# Minibinder variants against the Rho-GAP domain of human T-cell activation Rho GTPase-activating protein

Target sequence: QPLSIICGDSDTLPRPIQDILTILCLKGPSTEGIFRRAANEKARKELKEELNSGDAVDLERLPVHLLAVVFKDFLRSIPRKLLSSDLFEEWMGALEMQDEEDRIEALKQVADKLPRPNLLLLKHLVYVLHLISKNSEVNRMDSSNLAICIGPNMLTLENDQSLSFEAQKDLNNKVKTLVEFLIDNCFEIF

Starting binder sequence: SALDRADEPLLRYLRRRMRVIKRYPESDISEDKRRRAFDIARRLMQALINLIDGSATPRQTAREMRALWREFQRLAAE

Computed backbone of the complex, before any changes:
């Protein structure tokens, strides 16, 4: 299926994903609550079906909150997730470095281990999120808020179902911290 | 984290241009003009991605973005 195959073996993003990112770049900075607000559930399911079937969809005319929600669904569908659960310990080890220059270099090296399609999507996404965060006075979504809302869709543990509530909360906080740092420091890391 | 830590002149330029392009379809324009404006936005985004991917220099990126902006200005003047 188009939404689930993207980061497996392609050097390019599917056109619908590229177009959604462009629309999020155009409209996201001026949209209050982008990535936080919900969308109509029927519209969400219908759009996903249309995109998966390959139907032509006029994405520009759709509500931007719908596009953001469907984009999060797409991220959630990626096997092992965008940041790759295989690299979880490397991501956390890099993030824990006390010296910021060492942390940036270490994160850069972990990112370079991602499959090429994952890295391409990550670069696009993080720069769009960065642009949104720079207009947070209008949209109310700084890098911390964005990381909370989108982070769970970008990185998980393979075995997170066996974690206690407190361990899962700690995991979520670590992922949020990672994603927030990637958004804030994207020019240095990528 | 500081809002200005990663401030980049090209990203600021992109943000300003995208804001203008975003407003263009809000007037009643033809479907052809709408699609052409979106294509310009897609190419502006790609120019930024080429910069961060290392396949374009900052100078090359600035030239590309300015050329795309001129394309938009011509479109809007039709």
């Amino acid at each position: 299926q188009p939404l689930s195959i993207i980061c497996g073996d392609s050097d390019t993003l599917p056109r619908p994903i590229q177009d959604i990112l462009t629309i999020l770049c155009l409209k996201g900075p001026s949209t209050e609550g982008i990535f936080r607000r919900a969308a109509n559930e029927k519209a969400r399911k219908e759009l996903k079906e249309e995109l998966n079937s390959g139907d032509a969809v006029d994405l520009e005319r759709l509500p931007v909150h719908l596009l953001a929600v469907v984009f999060k669904d797409f991220l959630r569908s990626i096997p092992r997730k965008l940041l790759s659960s295989d690299l979880f310990e490397e991501w956390m080890g890099a993030l824990e470095m006390q010296d910021e220059e060492d942390r940036i270099e270490a994160l850069k090296q972990v990112a370079d281990k991602l499959p090429r399609p994952n890295l391409l999507l990550l670069k696009h996404l993080v720069y769009v999120l960065h642009l949104i965060s720079k207009n947070s006075e209008v949209n109310r979504m700084d890098s911390s808020n964005l990381a909370i809302c989108i982070g769970p869709n970008m990185l998980t543990l393979e075995n997170d179902q066996s974690l206690s509530f407190e361990a899962q909360k700690d995991l979520n906080n670590k992922v949020k911290t990672l994603v927030e740092f990637l958004i804030d420091n994207c020019f240095e890391i990528f | 984290s500081a809002l200005d830590r990663a401030d980049e002149p090209l990203l600021r330029y992109l943000r300003r241009r995208m804001r203008v392009i975003k407003r263009y379809p809000e007037s009643d324009i033809s479907e052809d003009k709408r699609r052409r404006a979106f294509d310009i936005a897609r190419r502006l985004m790609q120019a930024l991605i080429n910069l961060i991917d290392g396949s374009a220099t900052p100078r090359q990126t600035a030239r590309e973005m300015r050329a795309l902006w001129r394309e938009f200005q011509r479109l809007a003047a039709e």

The site on this Rho-GAP domain is mostly helical. Target residues Thr22, Ile23, Cys25 and Leu26 form a largely nonpolar surface with His124, Tyr127, Val128, Leu131 and Phe187, bordered by charged residues including Asp19, Asp58, Glu60, Arg116 and Lys123. The 78-residue binder lays two helices across it.

All structures here are modelled, and every verdict on binding comes from a prediction, not a measurement. Each design is built on, and compared with, the best so far, called the incumbent.

## Serine in place of Glu26, phenylalanine in place of Ile49, leucine in place of Ile52

Binder Glu26, on the first helix, has no lasting target contact. On the second, Ile49 meets target His124, and Ile52 meets target Lys123 and Tyr127. Computed binding goes down. Phe49 additionally reaches target Tyr127, but Leu52 only grazes target Lys123 and Phe190. Looser packing there may contribute, though the three replacements cannot be separated.

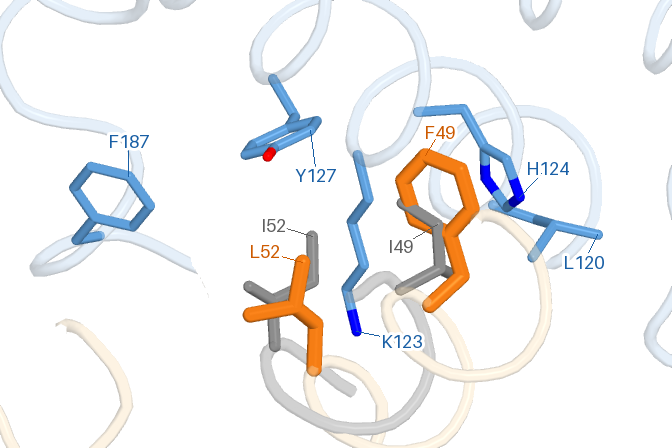
Phenylalanine in place of Ile49 and leucine in place of Ile52 near target Lys123, His124 and Tyr127, with old side chains gray, new ones orange and target residues blue. The close-ups each come from a single predicted structure, whose polar contacts are dashed; the text goes by what most predictions agree on, which may be fewer bonds.

## Tryptophan in place of Ile52

Binder Ile52 rests against target Lys123 and Tyr127. With tryptophan there, predicted binding is about the same, and the incumbent stays. The ring covers target Leu120, Lys123 and His124, but the binder shifts and its Leu48 leaves target Tyr127. Gains and losses probably cancel.

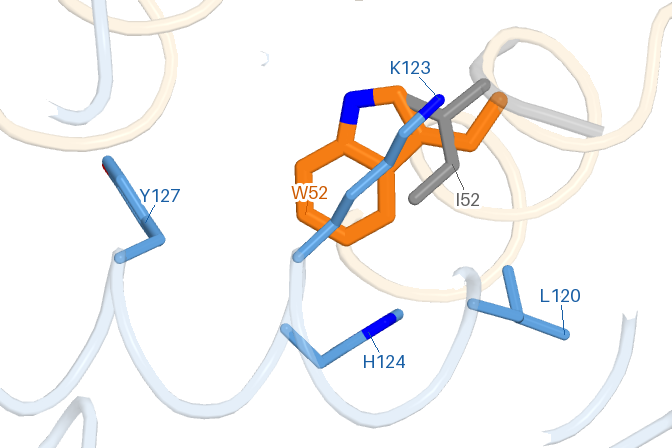
Tryptophan in place of Ile52, with target Leu120, Lys123, His124 and Tyr127.

## Tyrosine in place of Ser1, serine in place of Arg34, phenylalanine in place of Ile52

Binder Ser1 has no steady partner, second-helix Arg34 forms salt bridges with target Asp58 and Glu60, and Ile52 touches target Lys123 and Tyr127. This design is expected to be a much weaker binder. It has no reliable placement, so its contacts are unknown; losing the salt bridges is one plausible cause.

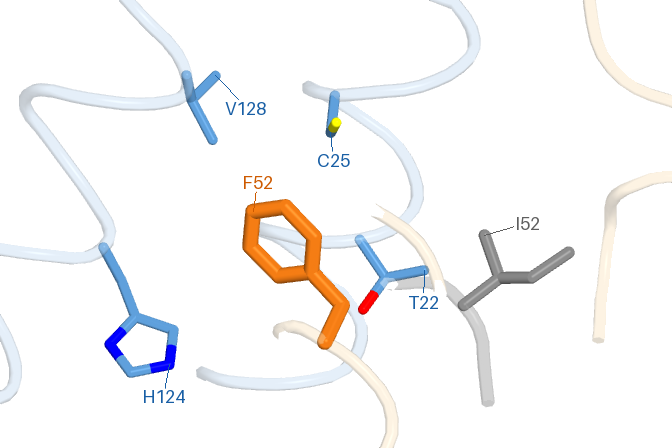
Phenylalanine in place of Ile52, old binder overlaid on the new pose, with target Thr22, Cys25, His124 and Val128.

## Leucine in place of Ala41

Ala41, midway along the binder's second helix, sits against target Leu26. Leucine sends computed binding sharply down and leaves the binding mode uncertain. The helix probably lies too close to the target here to admit a larger side chain.

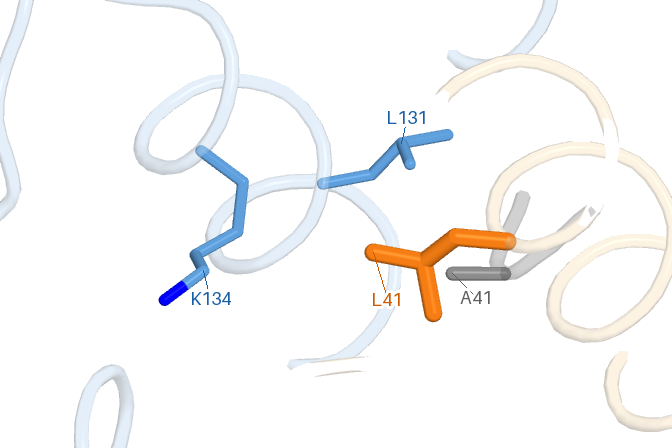
Leucine in place of Ala41, binders overlaid, with target Leu131 and Lys134.

## Tyrosine in place of Arg34

Binder Arg34 pairs with target Asp58 and Glu60, close to target Arg61. Tyrosine alone produces a large drop in predicted binding, and no dependable pose emerges. A neutral ring cannot form salt bridges, which suggests that arginine's charge and reach matter beside these acidic residues.

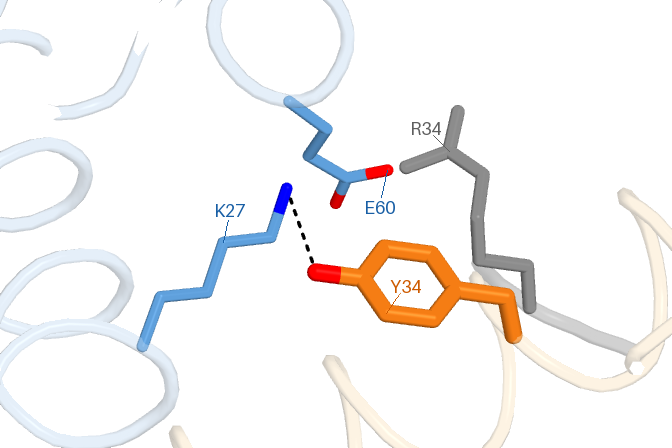
Tyrosine in place of Arg34, binders overlaid, with target Lys27 and Glu60.

## Alanine in place of Asp4

Asp4, early in the binder's first helix, makes no persistent contact. Computed binding is essentially unchanged, and the replacement is not kept. Alanine only brushes target Phe187 and Glu188, so the position seems peripheral.

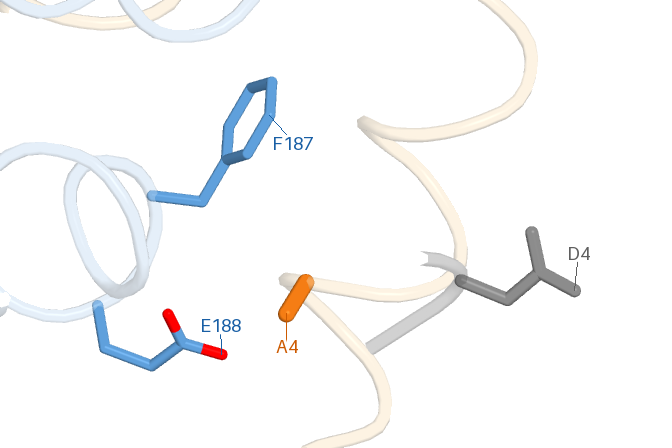
Alanine in place of Asp4, binders overlaid, with target Phe187 and Glu188.

## Arginine in place of Ser55

Binder Ser55 lies in the loop after the second helix, without a steady target partner. The arginine design is expected to be a much stronger binder and becomes the incumbent.

Arg55 sits near target Arg116, a like-charge pairing that does not explain the gain. Elsewhere, binder Asp7 gains a hydrogen bond to target Tyr127, binder Arg15 meets target Leu131, and binder Met45 meets target Thr22. The benefit may therefore be indirect, through better seating of both helices.

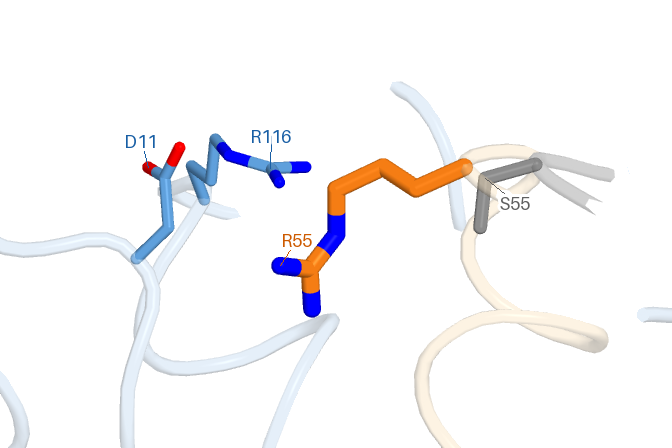
Arginine in place of Ser55, with target Asp11 and Arg116.

## Proline in place of Ala2, glutamate in place of Arg5 and Leu11

On the binder's first helix, Ala2 and Arg5 skim the region around target Glu188, while Leu11 nestles against target Tyr127, Leu131 and Phe187. Computed binding falls. Pro2 grazes target Phe190, Glu5 has no steady contact, and Glu11 keeps both aromatic partners but loses target Leu131. A charge on this nonpolar patch is probably costly, although the other replacements may contribute.

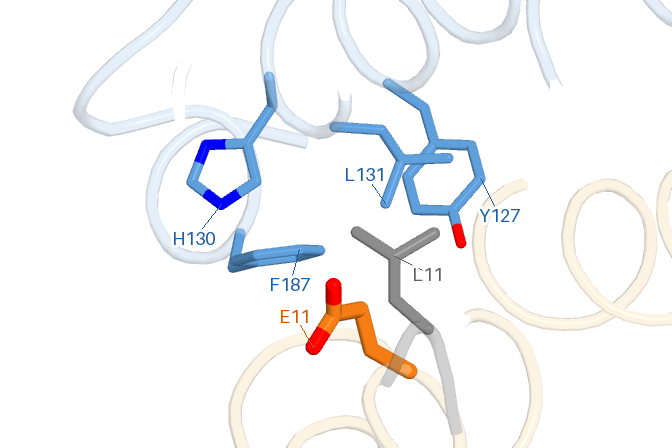
Glutamate in place of Leu11, with target Tyr127, His130, Leu131 and Phe187.

## Serine in place of Leu11

Here only binder Leu11 changes, at its contact with target Tyr127, Leu131 and Phe187. A much weaker binder is expected, and its position on the target is unresolved. Small, polar serine presumably cannot cover the hydrophobic patch, an interpretation that agrees with the glutamate design.

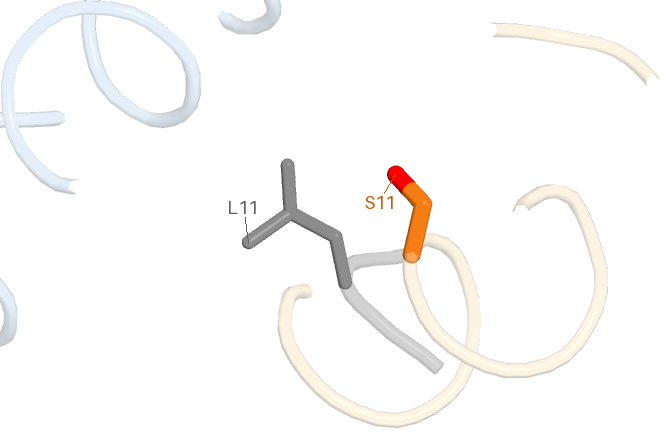
Serine in place of Leu11, binders overlaid, with no target residue near enough to draw.

## Phenylalanine in place of Met45

From the binder's second helix, Met45 touches target Thr22, Cys25 and His124. Computed binding goes up, and phenylalanine joins Arg55 in the incumbent. The ring lies against target Leu21, His124 and Val128. Its broad, rigid surface likely fills the space between these target helices better than flexible methionine.

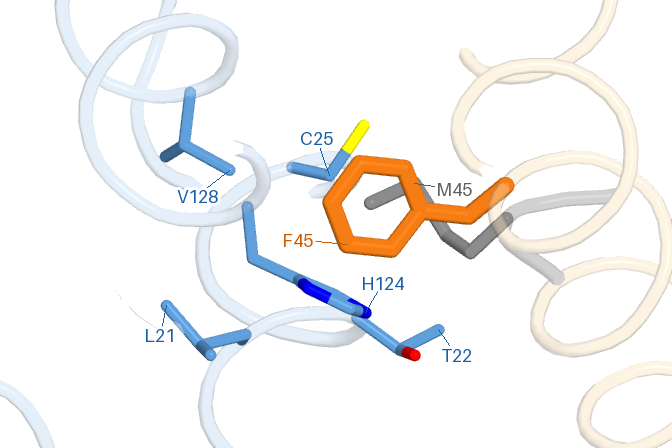
Phenylalanine in place of Met45, with target Leu21, Thr22, Cys25, His124 and Val128.

## Leucine in place of Glu8, histidine in place of Arg34, arginine in place of Ala41

Binder Glu8 touches target Phe187, Arg34 bridges to target Asp58 and Glu60, and Ala41 faces target Leu26. Predicted binding drops steeply, with no trustworthy pose. Positions 34 and 41 each proved sensitive alone, so lost charge pairing and crowding are both plausible. The effect of Leu8 is unknown.

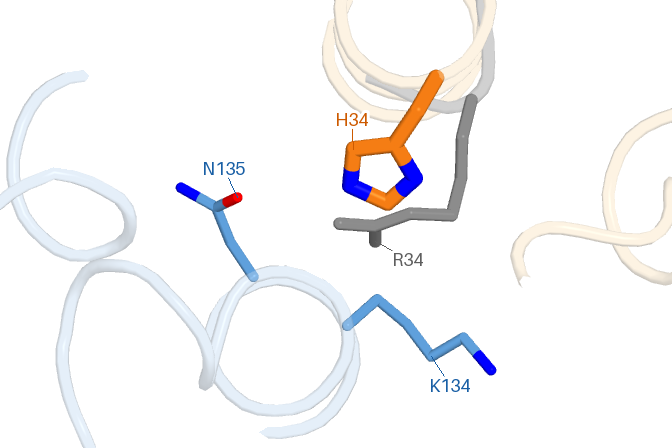
Histidine in place of Arg34, binders overlaid, with target Lys134 and Asn135.

## Glutamate in place of Asp7, methionine in place of Phe38, leucine in place of Ile52

Binder Asp7 meets target Phe187. On the second helix, Phe38 spans target Asp19, Thr22, Ile23, Leu26 and Glu60, and Ile52 touches target Lys123, Tyr127 and Phe190. Computed binding goes far down.

Glu7 keeps its partner, but Met38 loses target Asp19 and Leu26, and Leu52 trades target Lys123 and Phe190 for Phe187. Removing the broad ring is a likely cause, though leucine at 52 also appeared in an earlier design with weaker predicted binding.

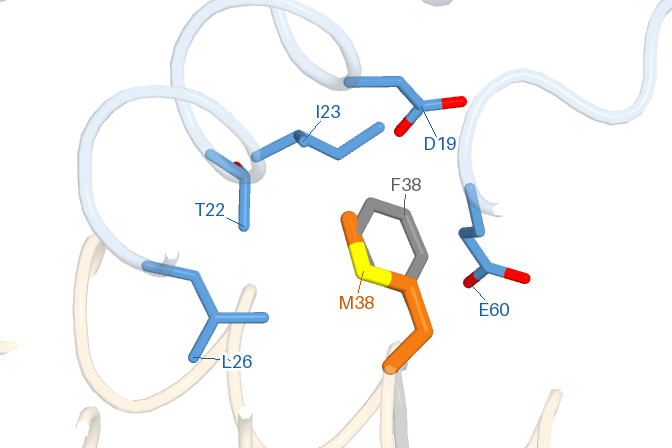
Methionine in place of Phe38, with target Asp19, Thr22, Ile23, Leu26 and Glu60.

## Lysine in place of Asp7, leucine in place of Pro25, methionine in place of Leu48

Binder Asp7 rests on target Phe187, while Pro25 and Leu48 only graze target Glu60 and Tyr127, respectively. The result is expected to be a stronger binder, and all three replacements pass into the incumbent.

Lys7 keeps the packing and hydrogen-bonds to the backbone of target Phe187 and Phe190; Leu25 and Met48 remain marginal contacts. Lysine's long reach and amino group suit backbone carbonyls, and removing proline may steady the first helix, but neither effect is isolated.

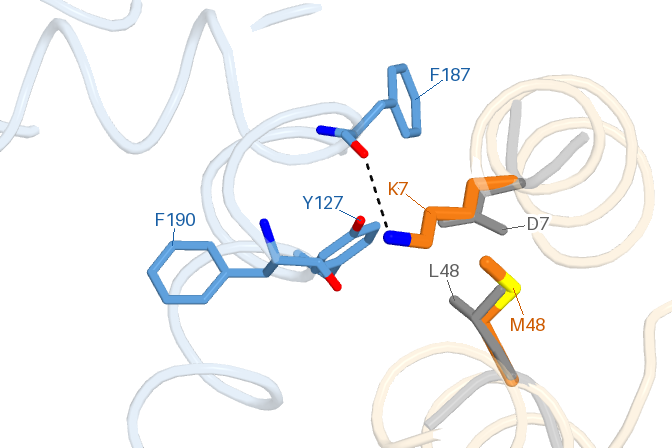
Lysine in place of Asp7 and methionine in place of Leu48, with target Tyr127, Phe187 and Phe190.

## Tyrosine in place of Gln46

Gln46, on the binder's second helix, lightly touches target Gln18 and His124. Computed binding holds level, so glutamine stays. Tyrosine presses against both and hydrogen-bonds to His124, but binder Lys7 loses its bond to target Phe187, possibly offsetting the gain.

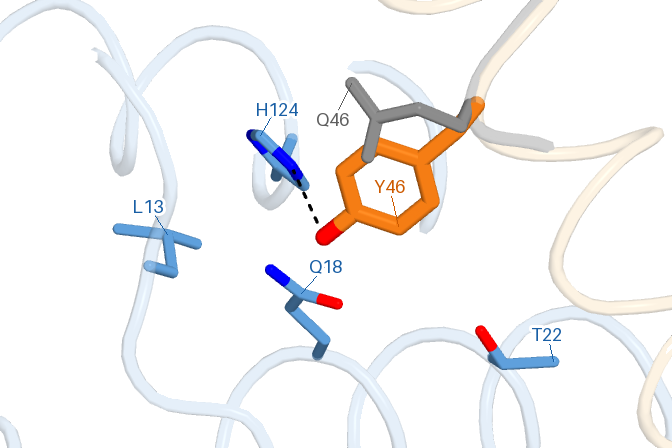
Tyrosine in place of Gln46, with target Leu13, Gln18, Thr22 and His124.

## Arginine in place of Leu11, glutamate in place of Arg15, phenylalanine in place of Ile52

Binder Leu11 contacts target Tyr127, Leu131 and Phe187; binder Arg15 contacts target Pro29 and Leu131; and Ile52 contacts target Lys123, Tyr127 and Phe190. Predicted binding hardly moves, and the incumbent stands.

Arg11 retains only target Phe187, Glu15 keeps target Leu131 and hydrogen-bonds to Asn135, and Phe52 adds target Cys186 and Phe187. These gains may compensate for reduced packing at position 11, where arginine's long hydrocarbon stem could partly substitute for leucine.

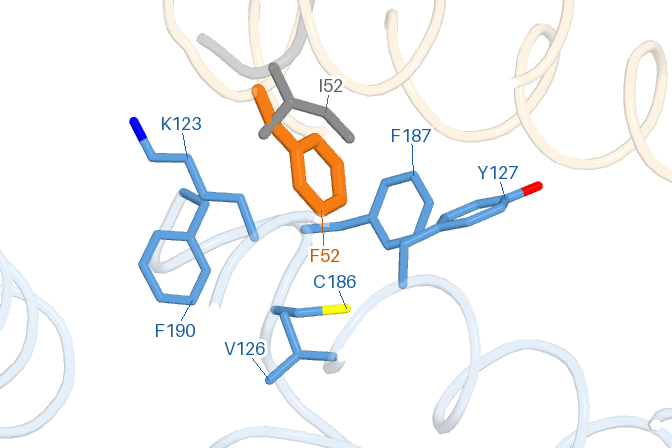
Phenylalanine in place of Ile52, with target Lys123, Tyr127, Cys186, Phe187 and Phe190.

## Leucine in place of Arg42, glycine in place of Gln46, histidine in place of Ile49

Binder Arg42 forms a salt bridge with target Asp19 and touches target Gln18. Gln46 skims target Gln18 and His124, and Ile49 leans on that histidine. Computed binding falls heavily, leaving no credible pose. The lost salt bridge, a helix-loosening glycine and a more polar residue at 49 could each contribute.

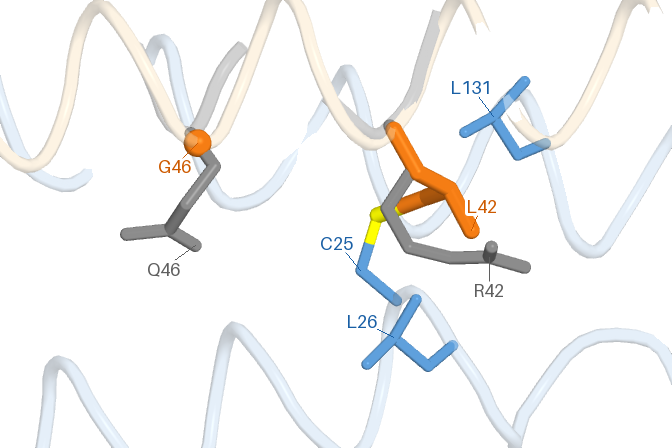
Leucine in place of Arg42 and glycine in place of Gln46, binders overlaid, with target Cys25, Leu26 and Leu131.

## The design with Lys7, Leu25, Phe45, Met48 and Arg55

The best design carries these five replacements and is expected to be a much stronger binder than the start.

Final sequence: SALDRAKEPLLRYLRRRMRVIKRYLESDISEDKRRRAFDIARRLFQAMINLIDGRATPRQTAREMRALWREFQRLAAE

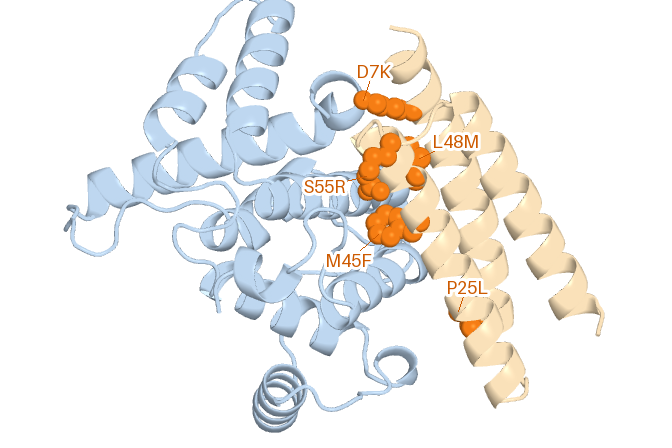
The whole final complex, target pale blue and binder pale orange, with side chains that differ from the start as orange spheres.

## What this target wants from a binder

The predictions favor a hydrophobic center: phenylalanine at binder position 38 over target Thr22, Ile23 and Leu26, another at 45 between target Leu21, Cys25, His124 and Val128, and a small alanine at 41 against target Leu26. Leucine at 11 and isoleucines at 49 and 52 extend the packing across target His124, Tyr127 and Phe187. Position 52 also accepts tryptophan, without predicted gain.

Around that center, they favor arginine at binder positions 55 and 34, although the final contacts explain neither: Arg34's earlier salt bridges are no longer evident. The best design also pairs binder Arg42 with target Asp19, and binder Asp53 with target Arg116 and Lys123. Lys7, which reaches the target backbone, is favored as a set with Leu25 and Met48.

The predictions argue against bulk at 41, a small polar residue at 11 and giving up Arg34. Less certainly, because other replacements accompany them, they also disfavor glutamate at 11, leucine at 52 and the loss of Phe38 or Arg42.